Side-chain swaps in a minibinder against a GIY-YIG domain protein

The target is a bacterial GIY-YIG domain-containing protein.

Target sequence: MELSYVYILRCSDGTYYTGVASNLEKRLVDHQMGEDPKSYTAKRRPVELVWYSEFSDITIAISKEKQIKNWSKFKKEALIAGRYSDLPNLAKKKFN

Starting binder sequence: MREVHVMSRPFRDGDEELRIALALAETDDGLRLGPVVTDLDRRVDERELREALERVGDDPPEATADRLRARFRDHPFVLELIDEIVALARAR

Here is the predicted structure of the unmutated complex.
């Protein structure tokens, strides 16, 4: 079965990068090596894989990647930590 | 099984960091929905998905989804995943 991965990296400046790949391990190596020196992550190495989700359908993976990419830092952090029970409090802090 | 759709998502249950994968398979008798829960760092594997689909037997996806929603009531990101794969099943 071929899988696609939607993933989140924590960058050295504390920001997050969302991506999609069919070979997650190779993609992570590419990020760490700065394969594209102009890329967002190449300038913010080292990066850490902090979350990923698996999809057998690449079209669904791409759609999910686009959704997560548009999420606030706060919502990404809640997703990464799995602290969904704290979402109202974190959202409240963001608006307050 | 002719066509399998898989979605997975990490989640936390107490102190445990876990991964849930949901598989939607098309059979001659209709669609089946099977769950697999593993440790966070284990990737989904095809054998576990097949075994989970066999374990649900003839249950339609909506019946399996209702059991999963009850089990994961306190996990909104898992509930979202369940809703997403059920929507895929209904679109068929």
């Amino acid at each position: 079965m071929e899988l696609s991965y939607v993933y989140i990296l924590r960058c050295s400046d504390g920001t997050y990068y969302t991506g999609v790949a069919s070979n997650l391990e190779k993609r992570l190596v590419d990020h760490q090596m700065g394969e594209d020196p102009k890329s967002y992550t190449a300038k913010r190495r080292p990066v850490e894989l902090v979350w990923y989700s698996e999809f057998s359908d690449i079209t669904i993976a791409i759609s999910k990647e686009k959704q997560i990419k548009n999420w606030s830092k706060f919502k990404k952090e809640a997703l990464i930590a799995g602290r969904y029970s704290d979402l109202p409090n974190l959202a409240k802090k963001k608006f307050n | 099984m002719r066509e399998v759709h898989v979605m997975s998502r990490p989640f936390r249950d107490g102190d445990e960091e876990l991964r849930i994968a949901l598989a939607l398979a098309e059979t001659d008798d209709g669609l089946r929905l099977g769950p697999v829960v593993t440790d966070l760092d284990r990737r989904v594997d095809e054998r576990e998905l097949r075994e989970a689909l066999e374990r649900v037997g003839d249950d339609p996806p909506e019946a399996t989804a209702d059991r999963l929603r009850a089990r994961f009531r306190d996990h909104p990101f898992v509930l979202e995943l369940i809703d997403e794969i059920v929507a895929l099943a209904r679109a068929r």

Nothing here has been measured at the bench; the structures and the effects on binding are all computed.

The first variant is L81Y, in the binder's third helix, where Leu81 makes no lasting contact with the target. When you put L81Y into the binder, predicted affinity falls sharply. The model finds no reliable bound arrangement, so there are no contacts to explain the drop. The starting design remains the parent, the sequence on which the next swap is made.

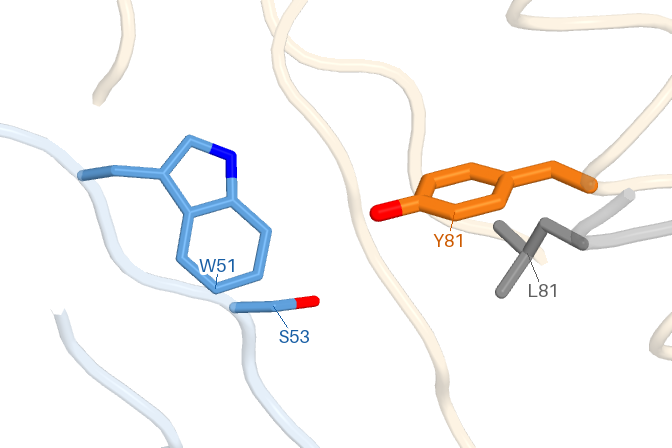
L81Y near target Trp51 and Ser53, with the old side chain in gray, the new one in orange and target residues in blue. The close-ups each come from a single predicted structure, whose polar contacts are dashed; a bond that most other predictions lack is treated as absent in the text.

E3I replaces Glu3 in the binder's first strand, which also has no regular partner on the target. Assessed by the model, this variant outperforms the parent. Ile3 makes no stable contact either, but binder Arg43 gains a hydrogen bond to target Tyr5 and packs against Tyr5 and Tyr52, while binder Glu46 loses its bond to the backbone of target Met1. Isoleucine favors strands, so it may help indirectly by steadying this one. E3I is carried forward.

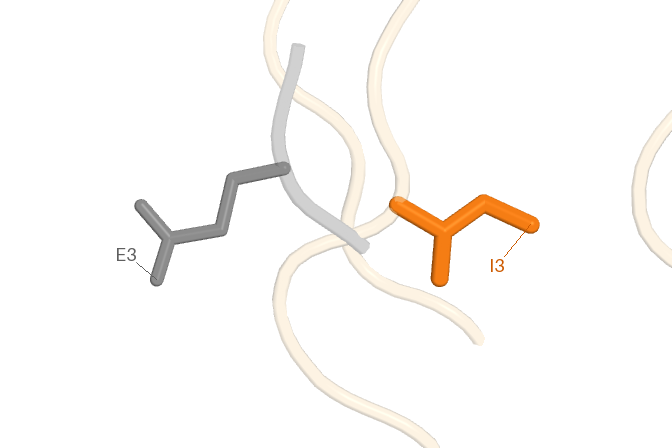
E3I, with the old binder overlaid on the new pose.

Next is L81Y on the parent carrying Ile3, with binder Leu81 still making no lasting contact. This variant is expected to show stronger binding than the parent. Tyr81 hydrogen-bonds to target Ser53 and lies against Phe55 and Lys64, and binder Arg9 is no longer close to that lysine's like charge. A ring tipped with a hydroxyl plausibly suits this partly greasy, partly polar patch. Given its earlier result, the swap seems to depend on the background that Ile3 provides. L81Y is kept.

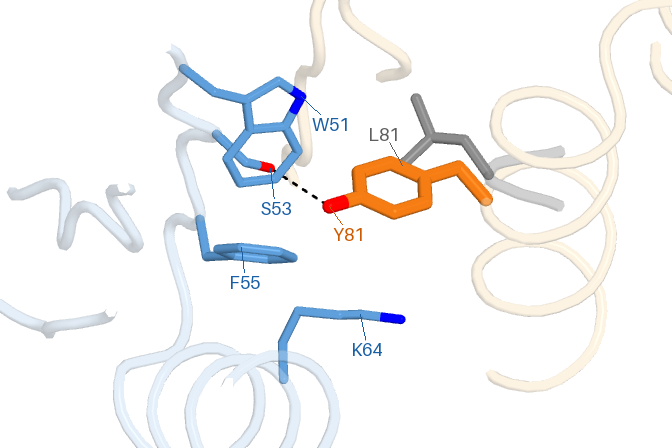
L81Y with target Trp51, Ser53, Phe55 and Lys64.

R42E reverses a charge in a binder loop, where Arg42 only grazes target Tyr52 and Glu54. This variant is predicted to bind far less tightly than the parent. No convincing complex emerges, perhaps because the new carboxylate is repelled by target Glu54. Arg42 stays.

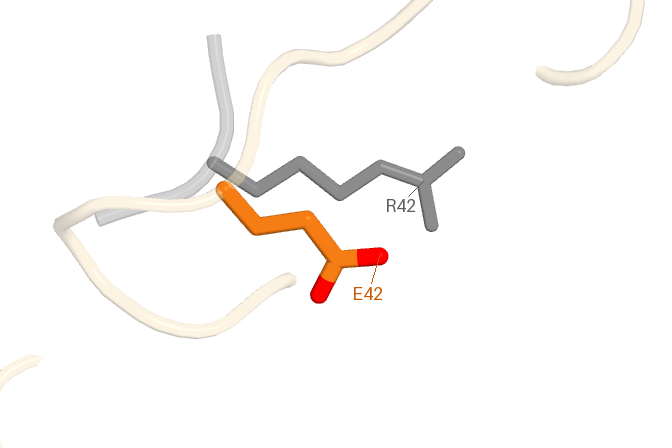
R42E, with the variant overlaid on the parent's pose.

R43L changes the next loop residue, Arg43, which rests against target Tyr5 and Tyr52 and forms a salt bridge with Glu25. With R43L, the modelled binder holds the target much less firmly. Its placement becomes uncertain, and the likely reason is that leucine offers neither the charge for the salt bridge nor arginine's reach along the rings. The swap is dropped.

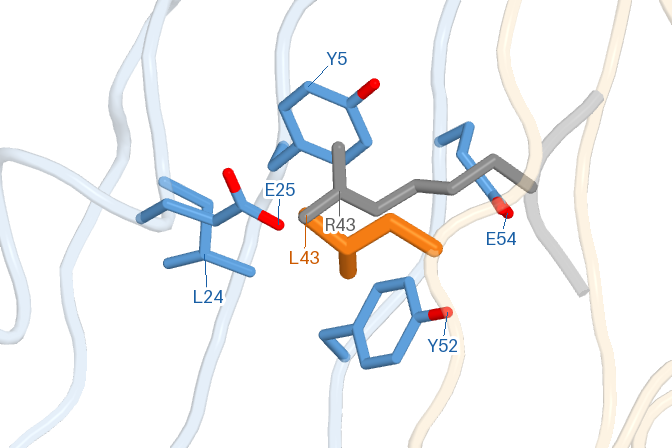
R43L with target Tyr5, Leu24, Glu25, Tyr52 and Glu54.

R12A trims Arg12, a first-strand binder residue that hydrogen-bonds to the backbone of target Ala81 and sits against Gly82. By the model's reckoning, this variant is a far weaker binder than the parent. It has no dependable docked position. A methyl group cannot donate that hydrogen bond, which may be an important anchor, and Arg12 is retained.

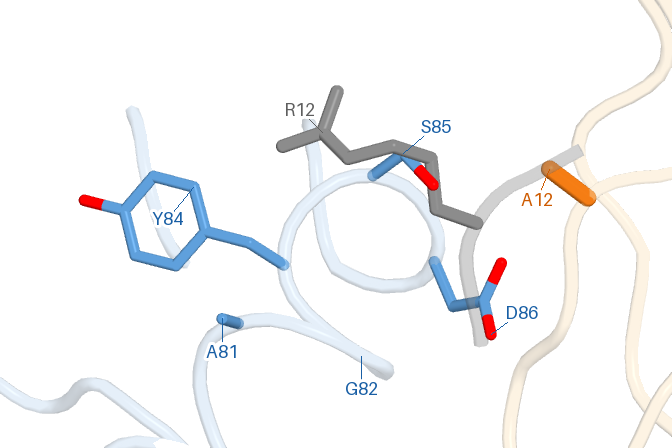
R12A with target Ala81, Gly82, Tyr84, Ser85 and Asp86.

R12L puts a larger hydrophobic residue in place of the same arginine, beside target Ala81 and Gly82. When you make this swap, computed affinity falls steeply. Leu12 only brushes target Gly82 and Tyr84, and the binder shifts. Its His5 and Arg9 pick up target Ile60 and Ser53 respectively, but its Pro10 leaves target Trp51, and its Ser8 and Arg19 lose bonds to the target backbone. Greasy bulk apparently cannot stand in for the polar contact, so the parent is unchanged.

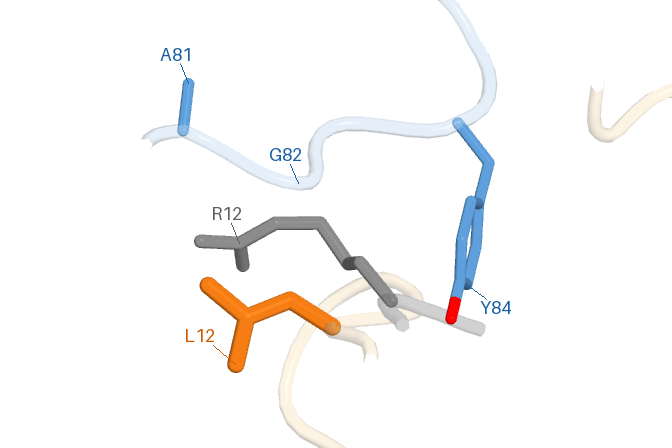
R12L with target Ala81, Gly82 and Tyr84.

R12E offers an acidic side chain where binder Arg12 bonds to target Ala81. Assessed computationally, it underperforms the parent by a wide margin. The model cannot place it with confidence. Glutamate is polar, but it presumably fails because a backbone carbonyl needs a hydrogen-bond donor and a carboxylate is an acceptor. Arg12 stays again.

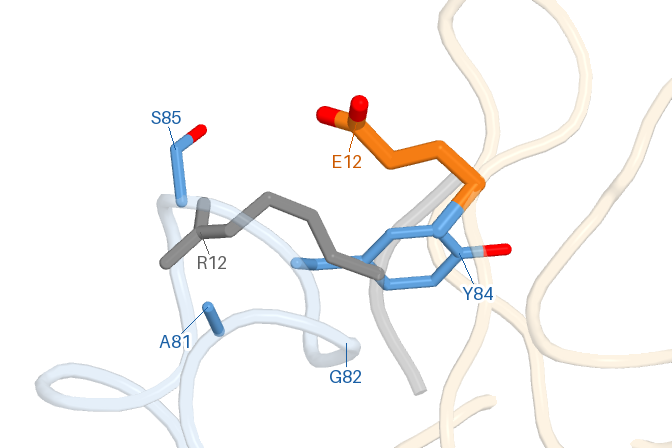
R12E with target Ala81, Gly82, Tyr84 and Ser85.

R9L is also in the binder's first strand, where Arg9 lightly touches target Trp51, Tyr52, Ser53 and Leu79. The prediction is that this variant will show much stronger binding than the parent. Leu9 merely skims target Trp51 and Ser53, so the contacts do not explain the size of the gain. One possibility is that it removes an unpaired charge from largely nonpolar surroundings. R9L joins the parent.

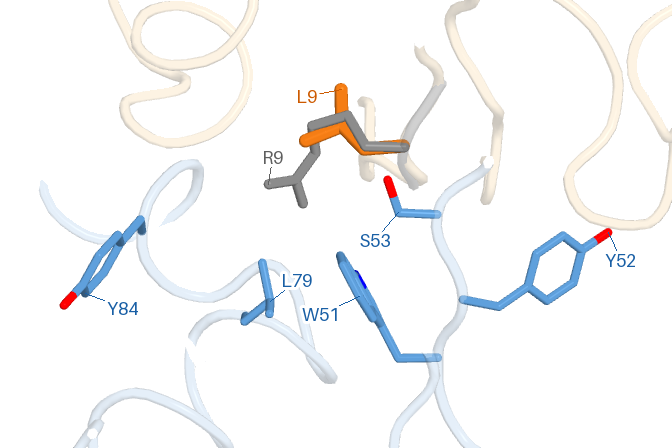
R9L with target Trp51, Tyr52, Ser53, Leu79 and Tyr84.

H5Y enlarges His5, which sits on the same binder strand and leans on target Asp57. This variant is modelled to bind about as tightly as the parent. Tyr5 keeps that contact and also reaches target Ile60, but the extra packing seems to add little. The swap is not kept.

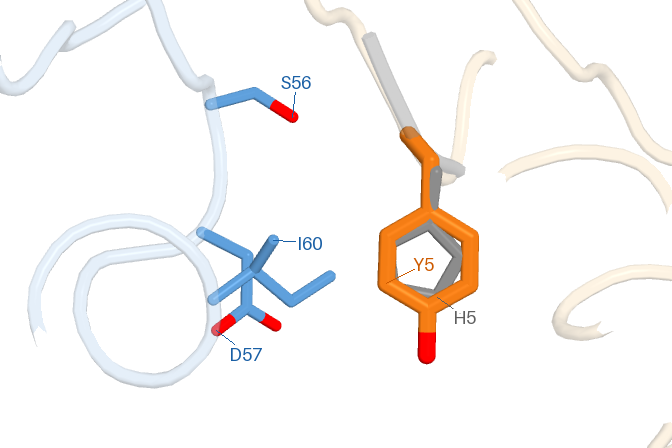
H5Y with target Ser56, Asp57 and Ile60.

L49S is in the binder's first helix, where Leu49 makes only glancing contact with target Met1. With L49S, the binder is expected to hold the target less firmly. Ser49 has no consistent partner. Binder His5 and Phe77 gain contacts, but binder Val6 stops packing against target Ser56, and binder Ser8 and Arg43 lose hydrogen bonds to the target's Glu54 backbone and Tyr52 respectively. Leu49 may support the binder's own fold, and it stays.

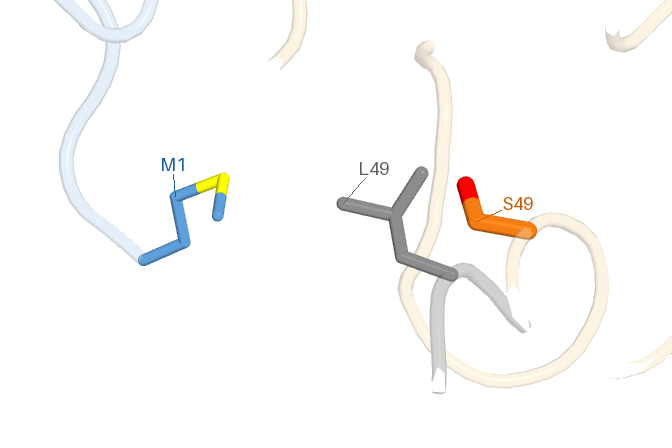
L49S with target Met1.

P76M replaces Pro76, which lies in the binder's third helix against target Tyr84. By the model's reckoning, this variant is about as good a binder as the parent. Met76 just reaches target Leu87, and binder Phe77 trades target Tyr84 for Ala78. Binder Glu46 gains a bond to the backbone of target Met1, while binder Arg12 loses its bond to target Ala81. These changes may roughly cancel, which suggests that even the Arg12 bond can be compensated. Pro76 is retained.

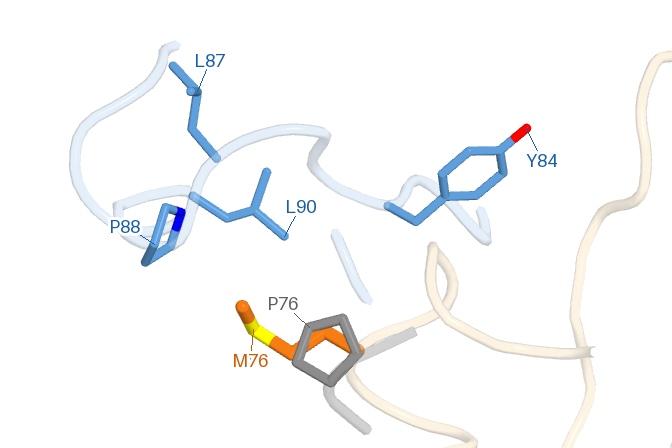
P76M with target Tyr84, Leu87, Pro88 and Leu90.

P10R changes a proline in the binder's first strand that packs against target Trp51. When you put P10R into the binder, predicted affinity drops a long way. Arg10 settles on target Tyr52, and binder Arg19 loses both its packing and its backbone hydrogen bond there. Binder Leu9 takes up target Trp51, while binder Val6 loses packing on target Ser56. The new arginine probably competes with Arg19, and losing proline's rigidity may add to the cost. The parent stands.

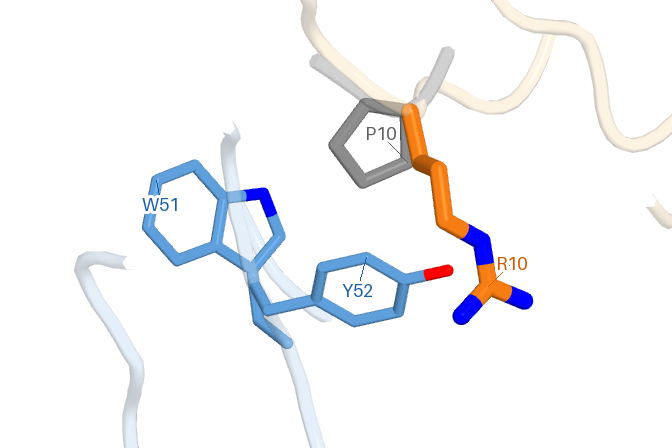
P10R with target Trp51 and Tyr52.

E84A removes the charge from Glu84, which forms a salt bridge from the binder's third helix to target Lys64. Assessed in the model, the binder performs much like the parent. Ala84 makes no lasting contact, so the bridge appears dispensable, as ion pairs exposed to water often are. With nothing gained, Glu84 stays.

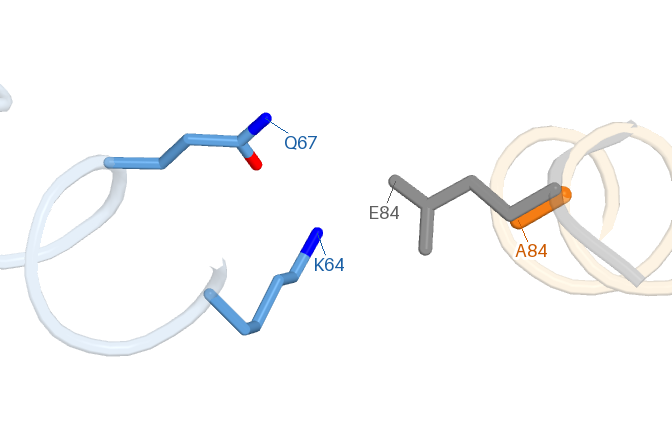
E84A with target Lys64 and Gln67.

R19V is in the binder's second strand, where Arg19 lies against target Tyr52 and hydrogen-bonds to its backbone. This variant is expected to show weaker binding than the parent. Val19 does not engage the target, and binder Arg43 also loses its hold on target Tyr5 and Glu25, although binder Phe77 gains target Ala78. Arg19 may therefore help seat the Arg43 loop as well as making its own contacts. The swap is dropped.

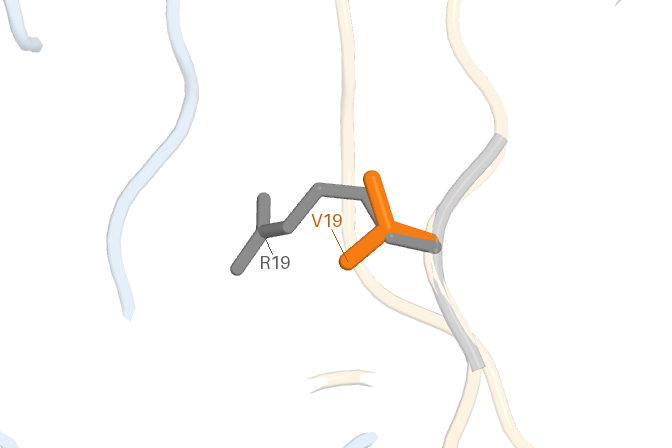
R19V, with the old binder overlaid on the new pose.

R12K puts lysine where binder Arg12 bonds to the backbone of target Ala81. This variant is computed to bind about as tightly as the parent. Lys12 keeps that bond, packs against Ala81 and hydrogen-bonds through its own backbone to target Tyr84. Set beside alanine, leucine and glutamate, it suggests that the position needs a long, positively charged donor. The parent keeps Arg12.

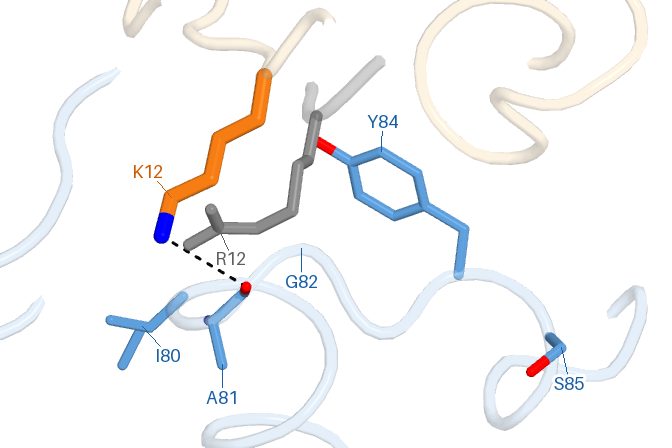
R12K with target Ile80, Ala81, Gly82, Tyr84 and Ser85.

The best design overall carries E3I, L81Y and R9L. It is predicted to bind far better than the starting design, and its interface is modelled with confidence.

Final binder sequence: MRIVHVMSLPFRDGDEELRIALALAETDDGLRLGPVVTDLDRRVDERELREALERVGDDPPEATADRLRARFRDHPFVLEYIDEIVALARAR

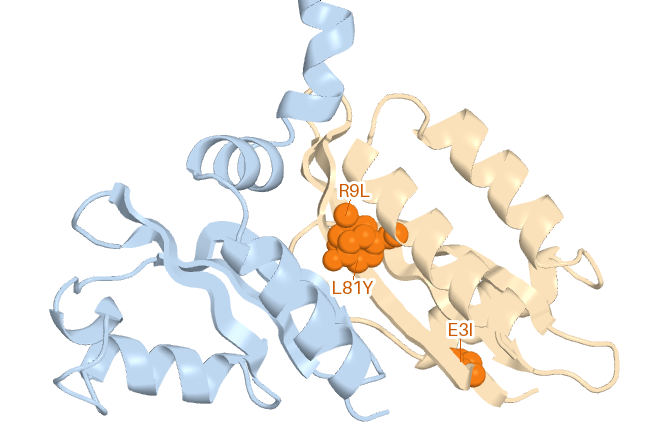
The whole final complex, with the target in pale blue, the binder in pale orange and the side chains changed by E3I, R9L and L81Y as orange spheres.

For this target, the predictions favor a binder whose first strand pairs with target Glu54 and Ser56 through the backbones of Ser8 and Val6, with binder Met7 on target Phe55 and binder Pro10 on target Trp51. Binder positions 3 and 9 do better with the hydrophobic residues tried than with their original charges, despite modest direct contact. The third helix supplies aromatics: Phe77 against target Trp71, Lys75, Leu79 and Tyr84, and Tyr81 against target Ser53, Phe55 and Lys64, though the tyrosine helps only once Ile3 is present.

The predictions also favor long basic side chains on the binder: arginine or lysine at position 12 for the backbone of target Ala81, Arg19 for target Tyr52, and Arg43 for target Tyr5, Tyr52 and Glu25. Binder positions 5, 76 and 84 tolerate the swaps tried. What the model disfavors in the binder is an acid at 12 or 42, a shorter nonpolar residue at 12, 19 or 43, arginine in place of Pro10, and serine in place of Leu49.